Editing a minibinder against an Apibacter protein

The target, an Apibacter protein of the polyketide cyclase / dehydrase and lipid transport family: MNIKGEKILVNKSAEDIYTLASQPSEFKKFMPENIDKFDADEDGFVFALKGMPEIALKMKERIPFSKIILSSAKETLNFDLSLLIEKMTENSCEVQFTFDGKFNMFISAMVEKPLKNLIQSLTEGITKIS

The starting minibinder, 86 residues long: SDGLTPEEQLERLEKRASDLYSYGVFLVYLIKKFLRRVRKTIEEGDEEEMEKVKEIAEDAVEEVLEFMQDIKNFLERLKKFIKDNS

The predicted pose of the binder on its target:
């Protein structure tokens, strides 16, 4: 399963976006309003959308000013959530959230729409950070 | 054997058990959601969707079987730990 969010211009430097997104606790700022639970440490975070099971993520890779990859913190799921950052000017960058999951048809069929909605919400959330 | 103390090994087993529990909850949630899709497909009489639902159900069975194997593998690790510390 592959989901690519919209590539969108943000009125913050690539460095500012990277610094913010490399801190798990700051991901709450990108999250949709219907979040029931969010808890973070230095290594990652857990969250739950209303009426849904908890999802746990951990930082997998940080490439300064360019890329952040989070992966599942649970061995039972195999997925990556990535934020791609491309500098445009000294005070702007383009960002794109992507999701890559190795799921069978059952998992994919049941999670695709919620995940697309989550990726869209994260994209909207990151563009609203002033 | 791998340089872990029995306490560290036990902590890893406890973490694995917690992960299996969370995944089991997730699978049951998805199965319940899938039943809502099956009900809707039957009510609408959508033959194309019914064929997709049948394929999805086969993969759901396969996913549950893999999960059961993961539980079995965990129990084998636990048995070995108990033997090594008895």
């Amino acid at each position: 399963m592959n989901i690519k969010g919209e590539k969108i211009l943000v009125n913050k430097s690539a460095e500012d976006i990277y610094t913010l997104a490399s801190q798990p606790s700051e991901f709450k700022k990108f999250m949709p309003e219907n979040i029931d639970k969010f808890d973070a440490d230095e290594d990652g975070f857990v969250f739950a959308l209303k009426g849904m099971p908890e999802i746990a993520l951990k930082m997998k890779e940080r490439i300064p000013f360019s890329k952040i990859i989070l992966s599942s913190a649970k061995e039972t799921l195999n997925f990556d959530l990535s934020l791609l950052i491309e500098k445009m000017t000294e005070n702007s960058c383009e960002v794109q959230f992507t999701f890559d999951g190795k799921f069978n048809m059952f998992i994919s069929a049941m999670v695709e729409k919620p995940l697309k909605n989550l990726i869209q919400s994260l994209t909207e959330g990151i563009t609203k950070i002033s | 054997s791998d340089g872990l103390t029995p306490e560290e090994q036990l902590e890893r087993l406890e973490k694995r058990a917690s992960d299996l529990y969370s995944y089991g909850v997730f699978l049951v949630y998805l199965i319940k959601k899938f039943l809502r899709r099956v009900r809707k497909t039957i009510e609408e009489g959508d033959e194309e969707e019914m064929e997709k639902v049948k394929e999805i159900a086969e993969d759901a069975v396969e996913e549950v079987l893999e999960f059961m194997q993961d539980i079995k593998n965990f129990l084998e690790r636990l048995k070995k730990f108990i033997k090594d510390n008895s």

The target site centres on a hydrophobic helix bearing M105, F106, I107, A109, M110 and V111. Target loops add N104, M52, P53 and the stretch from A73 to L77, including the charged K74 and E75. Binder helix 1 spans the site, while helix 2 lies against the start of the target helix.

All structures and binding outcomes here are computed, and none has been measured. Each mutant is made from, and compared with, the best design so far, called the incumbent. Edits always refer to the binder.

1. Problem: Do K15N and F26H together increase binding, decrease it or leave it unchanged? Solution: Predicted binding decreases. Binder F26 rests against target L77, I107 and V111, whereas histidine turns to target P53 and hydrogen bonds to the E54 backbone. Position 15 gives up only a faint contact with target A73. Leaving the hydrophobic patch is the likelier cost, though the edits are not separated.

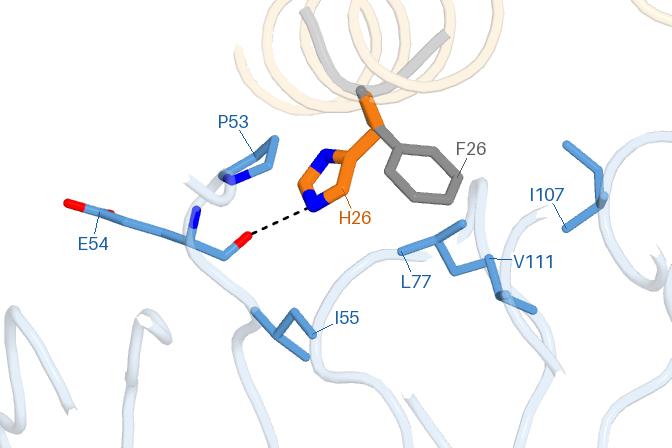
F26H near target P53, E54, L77, I107 and V111, with the old side chain gray, the new one orange and target residues blue. Here and below, any dashes link polar atoms that lie close in one sampled model; some don't hold up in repeat predictions, and the text doesn't count them.

2. Problem: Is the K33L mutant a stronger binder than the incumbent? Solution: No, it is predicted to be equivalent and is not kept. Leucine still lies against target M110 but cannot make lysine's hydrogen bond to that residue's backbone, suggesting the bond adds little.

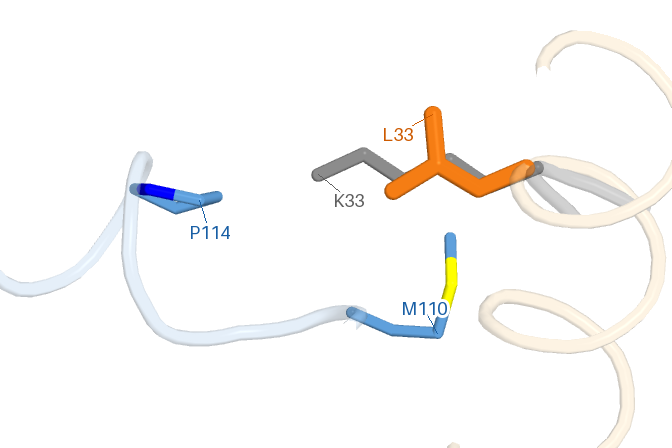
K33L beside target M110 and P114.

3. Problem: How does A60L affect the favourability of binding? Solution: It goes down in the prediction. Both side chains reach target F106 from helix 2, but with leucine, binder E63 loses contact with target I107. The extra bulk may keep the helix from settling closely.

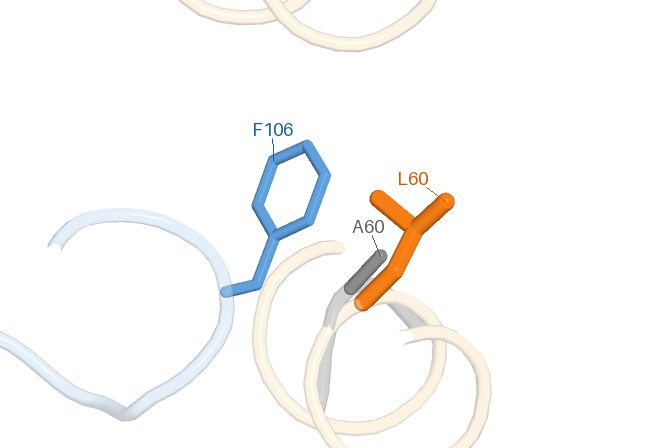
A60L beside target F106.

4. Problem: Is the R37A mutant worse at binding than the incumbent? Solution: No, the predictions are comparable, and the incumbent stays. Arginine only grazes target A109 and alanine makes no lasting contact, so there seems little to lose here.

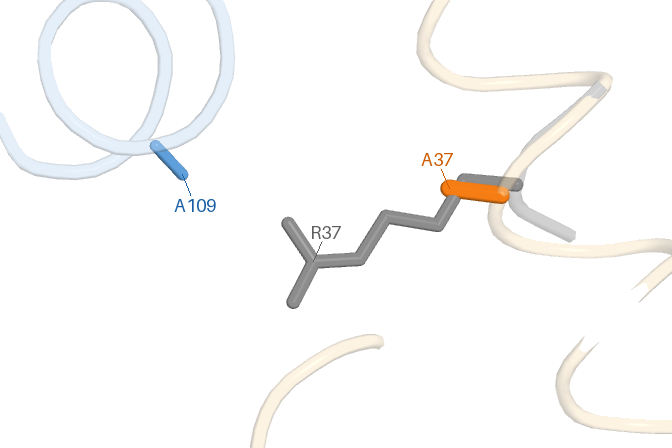
R37A near target A109.

5. Problem: Is S22N with E63Y a good idea or a bad one for binding? Solution: Bad, as predicted binding drops sharply. In the incumbent, S22 brushes target K74, while E63 hydrogen bonds to target N104 and leans on I107. The mutant cannot be placed reliably on the target, so crowding by the larger side chains is only a guess.

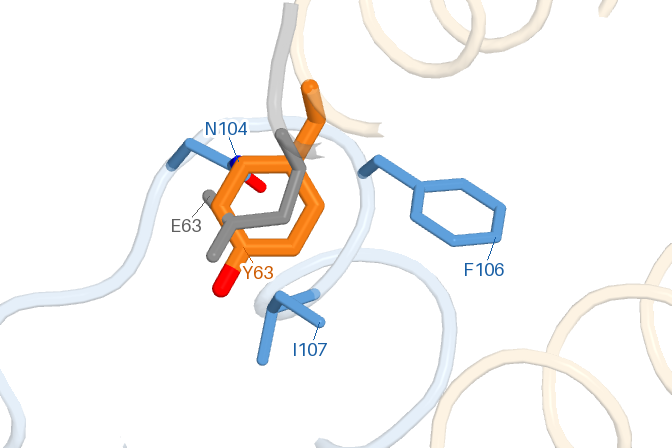
E63Y with target N104, F106 and I107.

6. Problem: Would you expect Y23F with I31L to help the binder engage? Solution: Yes, the pair is predicted to help greatly, and this mutant becomes the incumbent. Without its hydroxyl, the ring at 23 keeps target T76 and L77 and also reaches I107. Leucine at 31 settles against target F106, which isoleucine hardly met. Binder K15 and S22 gain hydrogen bonds to the target's A73 backbone and K74, respectively. A snugger hydrophobic fit along helix 1 may explain the gain, but neither edit can be credited alone.

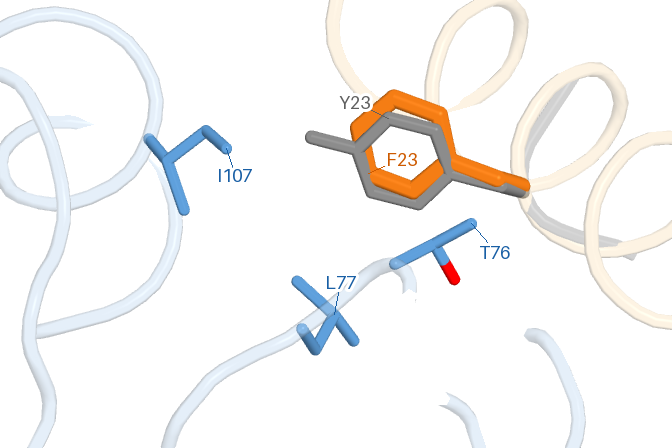
Y23F with target T76, L77 and I107.

7. Problem: Is binding increased, decreased or unchanged by R16I with F26S? Solution: It is predicted to decrease greatly. The edits remove arginine's salt bridge to target E75 and the ring covering target L77 and V111. No dependable bound structure emerges, and either loss could be responsible.

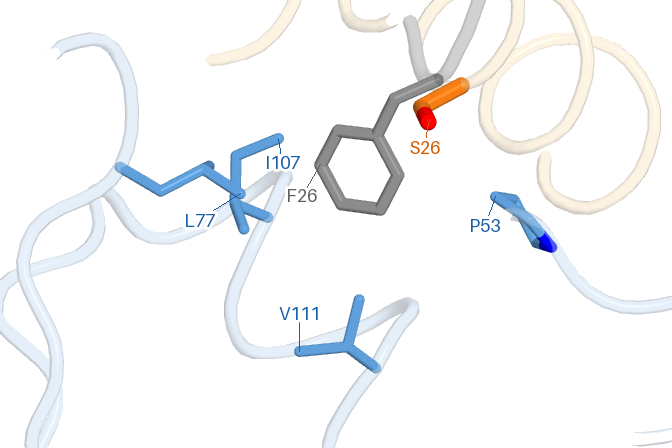
F26S with target P53, L77, I107 and V111.

8. Problem: Do E55Q and I56M make a stronger binder than the incumbent? Solution: No, a far weaker one is predicted. Glutamine sits more fully against target M105, while position 56 trades M105 for target M110, keeping F106 and A109. Binder S22 loses its hydrogen bond to target K74. Flexible methionine may fit less well than branched isoleucine, but these shifts hardly explain so large a drop.

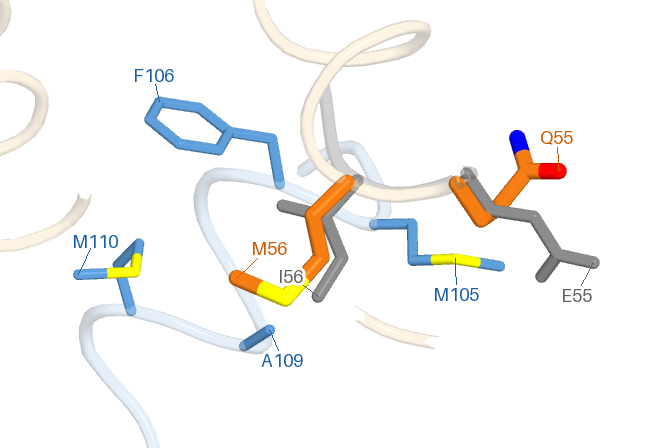
I56M and E55Q with target M105, F106, A109 and M110.

9. Problem: What does R16Q do to the favourability of binding? Solution: The computed favourability falls. Shorter, neutral glutamine loses the salt bridge to target E75, and binder S22 comes away from target K74. This single edit suggests that arginine helps anchor helix 1 to the charged loop.

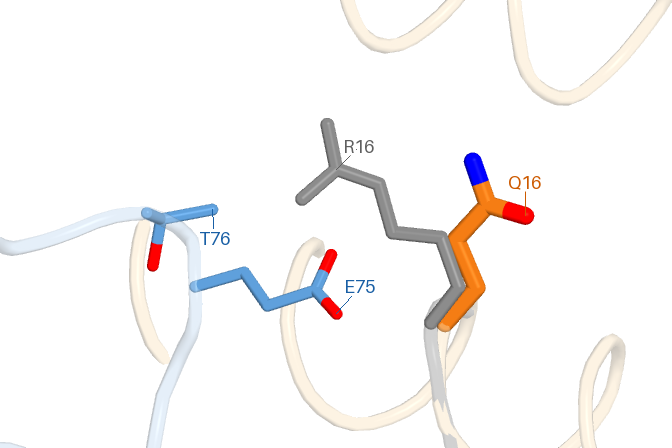
R16Q near target E75 and T76.

10. Problem: Does the mutant with L35I and D59S bind worse than the incumbent? Solution: No, modelled binding is comparable, and neither edit is kept. Position 35 stays off the target. Serine at 59 adds hydrogen bonds to target N104 and the F106 backbone, while binder S22 loses its bond to target K74. New hydrogen bonds need not pay, perhaps because they replace bonds to water.

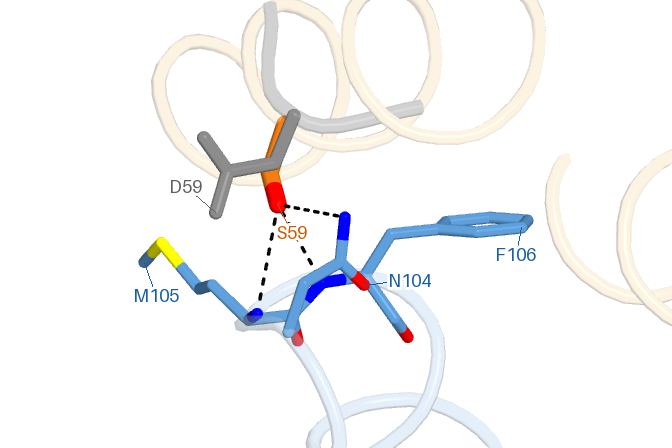
D59S with target N104, M105 and F106.

11. Problem: Is D59A a good idea or a bad one? Solution: Good, as predicted affinity rises, and D59A joins Y23F and I31L in the incumbent. Alanine gives up the hydrogen bond to the target's M105 backbone, but keeps its own backbone bond to target N104 and still touches M105 and F106. Binder E63 now meets target F106 too. A small nonpolar group probably costs less to bury here than charged aspartate or polar serine.

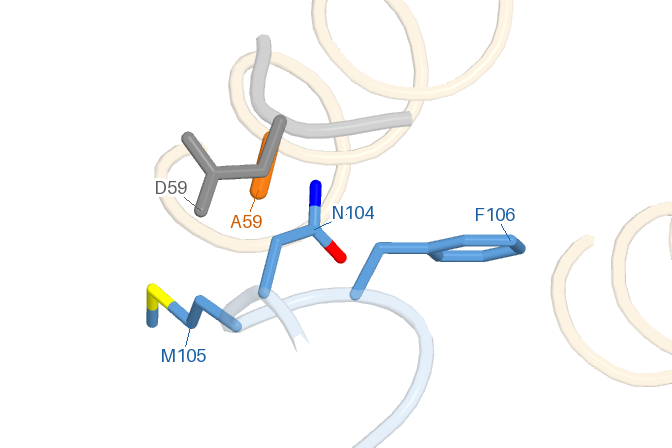
D59A with target N104, M105 and F106.

12. Problem: Should R16K with L30F help engagement? Solution: No, the pair is expected to hinder it. Lysine keeps the salt bridge to target E75, and phenylalanine meets target F106, I107, M110 and V111 just as leucine does. However, binder F23 loses target I107 and binder L27 loses target F106. The larger ring may prop its neighbours away, though lysine could also contribute.

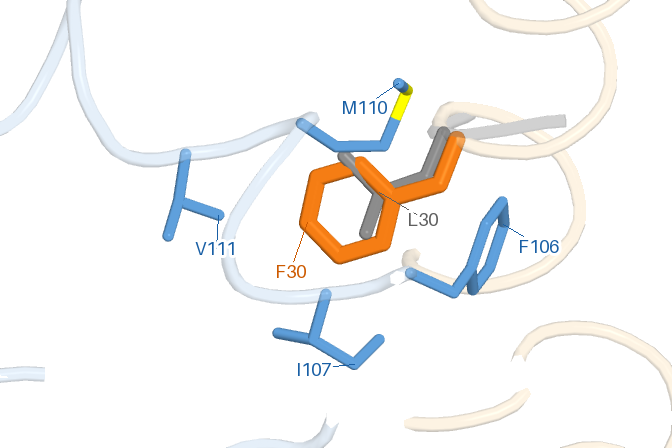
L30F with target F106, I107, M110 and V111.

13. Problem: Does E47K increase binding, decrease it or leave it unchanged? Solution: Predicted binding is essentially unchanged, and the incumbent stands. Neither side chain at this helix 2 position holds a contact with the target, which probably explains why reversing the charge is tolerated.

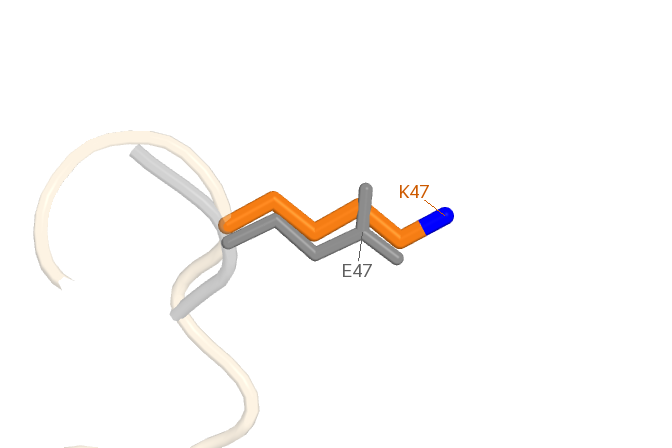
E47K, with no target residue close enough to draw.

14. Problem: Is the mutant with F23L and F34Y stronger than the incumbent? Solution: No, it is modelled as weaker. Leucine at 23 keeps target T76 and L77 but falls short of I107. Tyrosine at 34 retains target F106 and M110 while bringing a hydroxyl to a greasy surface. Either change could hurt, and binder K15, S22 and L27 also lose contacts.

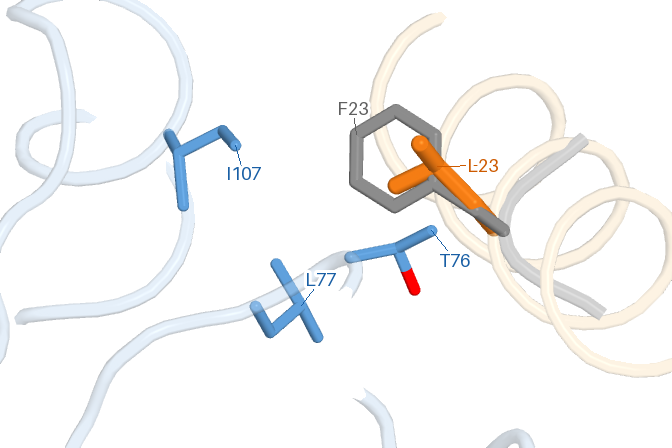
F23L with target T76, L77 and I107.

15. Problem: How does R16Q affect the favourability of binding now that the incumbent carries A59? Solution: The predicted favourability goes down again. The salt bridge to target E75 disappears, as do contacts from binder S22 and L27. The helix 2 edit apparently does not make this anchor dispensable.

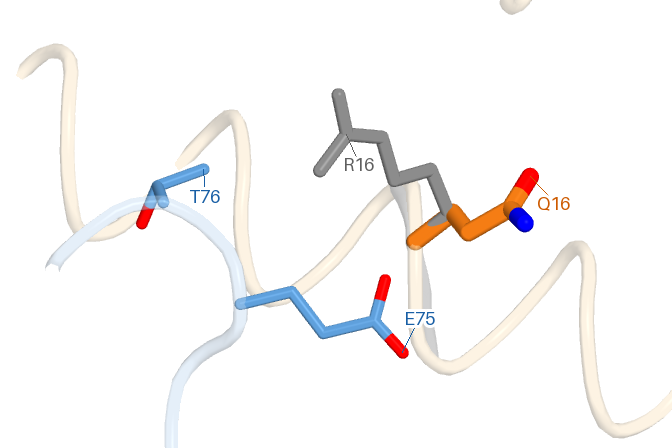
R16Q near target E75 and T76.

16. Problem: Do F34L and K52L make binding worse? Solution: No, it is computed to be comparable, and the edits are left behind. Leucine at 34 still covers target F106 and M110, suggesting that a ring is unnecessary there. Binder position 52 only skims target M105 either way.

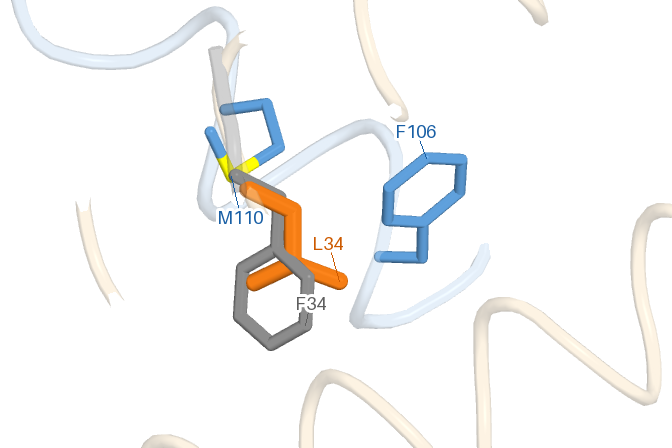
F34L with target F106 and M110.

17. Problem: Is E8Q a good idea or a bad one? Solution: Neither, really, as predicted binding holds steady and the incumbent stays. This position early in helix 1 has no stable target contact, with or without its charge.

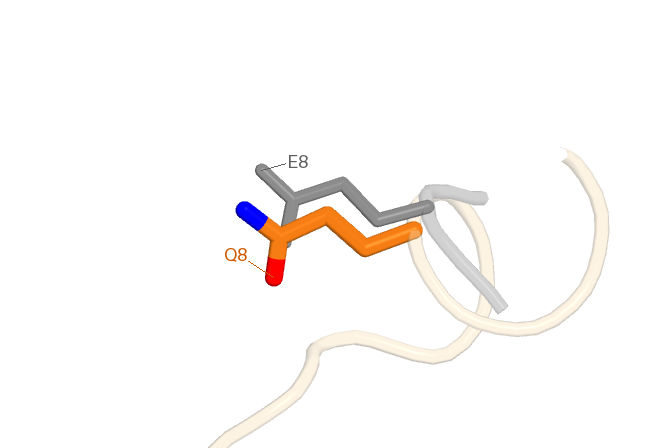
E8Q, with no target residue close enough to draw.

18. Problem: Would you expect E63Q to help engagement? Solution: No, modelled engagement seems unaffected, so glutamate stays. Glutamine loses the hydrogen bond to target N104 but still lies against N104, F106 and I107. Shape may matter more here than charge.

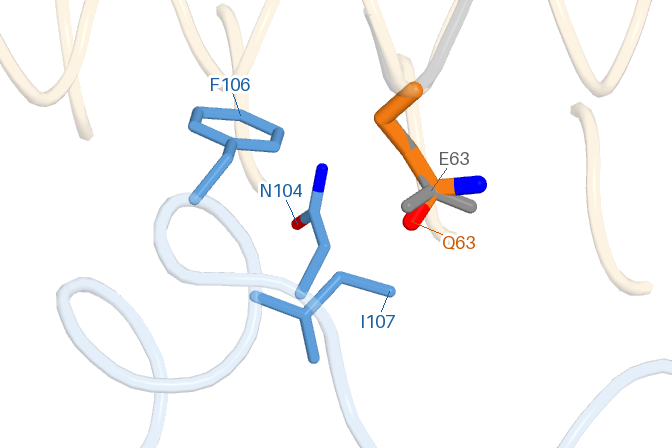
E63Q with target N104, F106 and I107.

19. Problem: Is binding increased, decreased or unchanged by K33S? Solution: It is predicted to be about unchanged, and the edit is not kept. Serine loses the hydrogen bond to the target's M110 backbone and most of the contact with that residue. Together with K33L, this suggests that position 33 bears little load.

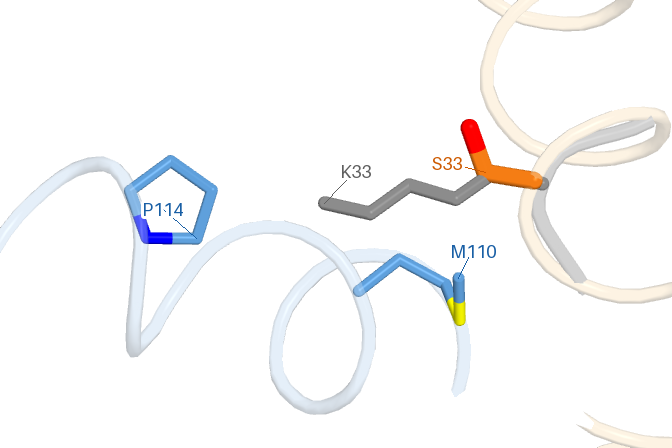
K33S beside target M110 and P114.

The best design overall carries Y23F, I31L and D59A, and is predicted to bind far better than the start: SDGLTPEEQLERLEKRASDLYSFGVFLVYLLKKFLRRVRKTIEEGDEEEMEKVKEIAEAAVEEVLEFMQDIKNFLERLKKFIKDNS

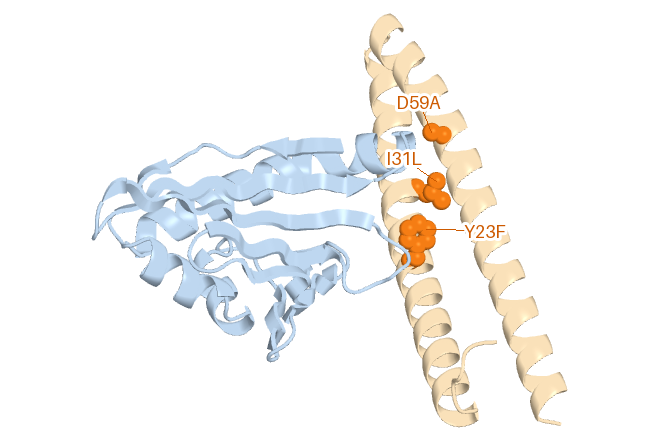
The final complex, with the target pale blue, the binder pale orange and the side chains changed by Y23F, I31L and D59A as orange spheres.

The predictions favour a closely fitted hydrophobic face over target L77, F106, I107, M110 and V111. Binder helix 1 supplies it through phenylalanines at 23 and 26, leucines at 30 and 31, and phenylalanine or leucine at 34, although all these preferences come from paired edits. They also favour arginine at 16 opposite target E75. On helix 2, they favour small alanines at 59 and 60 against target F106, with glutamate or glutamine at 63 and the binder's E55 and I56 left in place.

By the same predictions, avoid removing the charge at 16 or adding bulk at 60, and be wary of polar residues at 26 and large rings at 30 or 63. Binder positions 8, 33, 35, 37, 47 and 52 tolerate the edits tried, and extra hydrogen bonds alone do not ensure a predicted gain.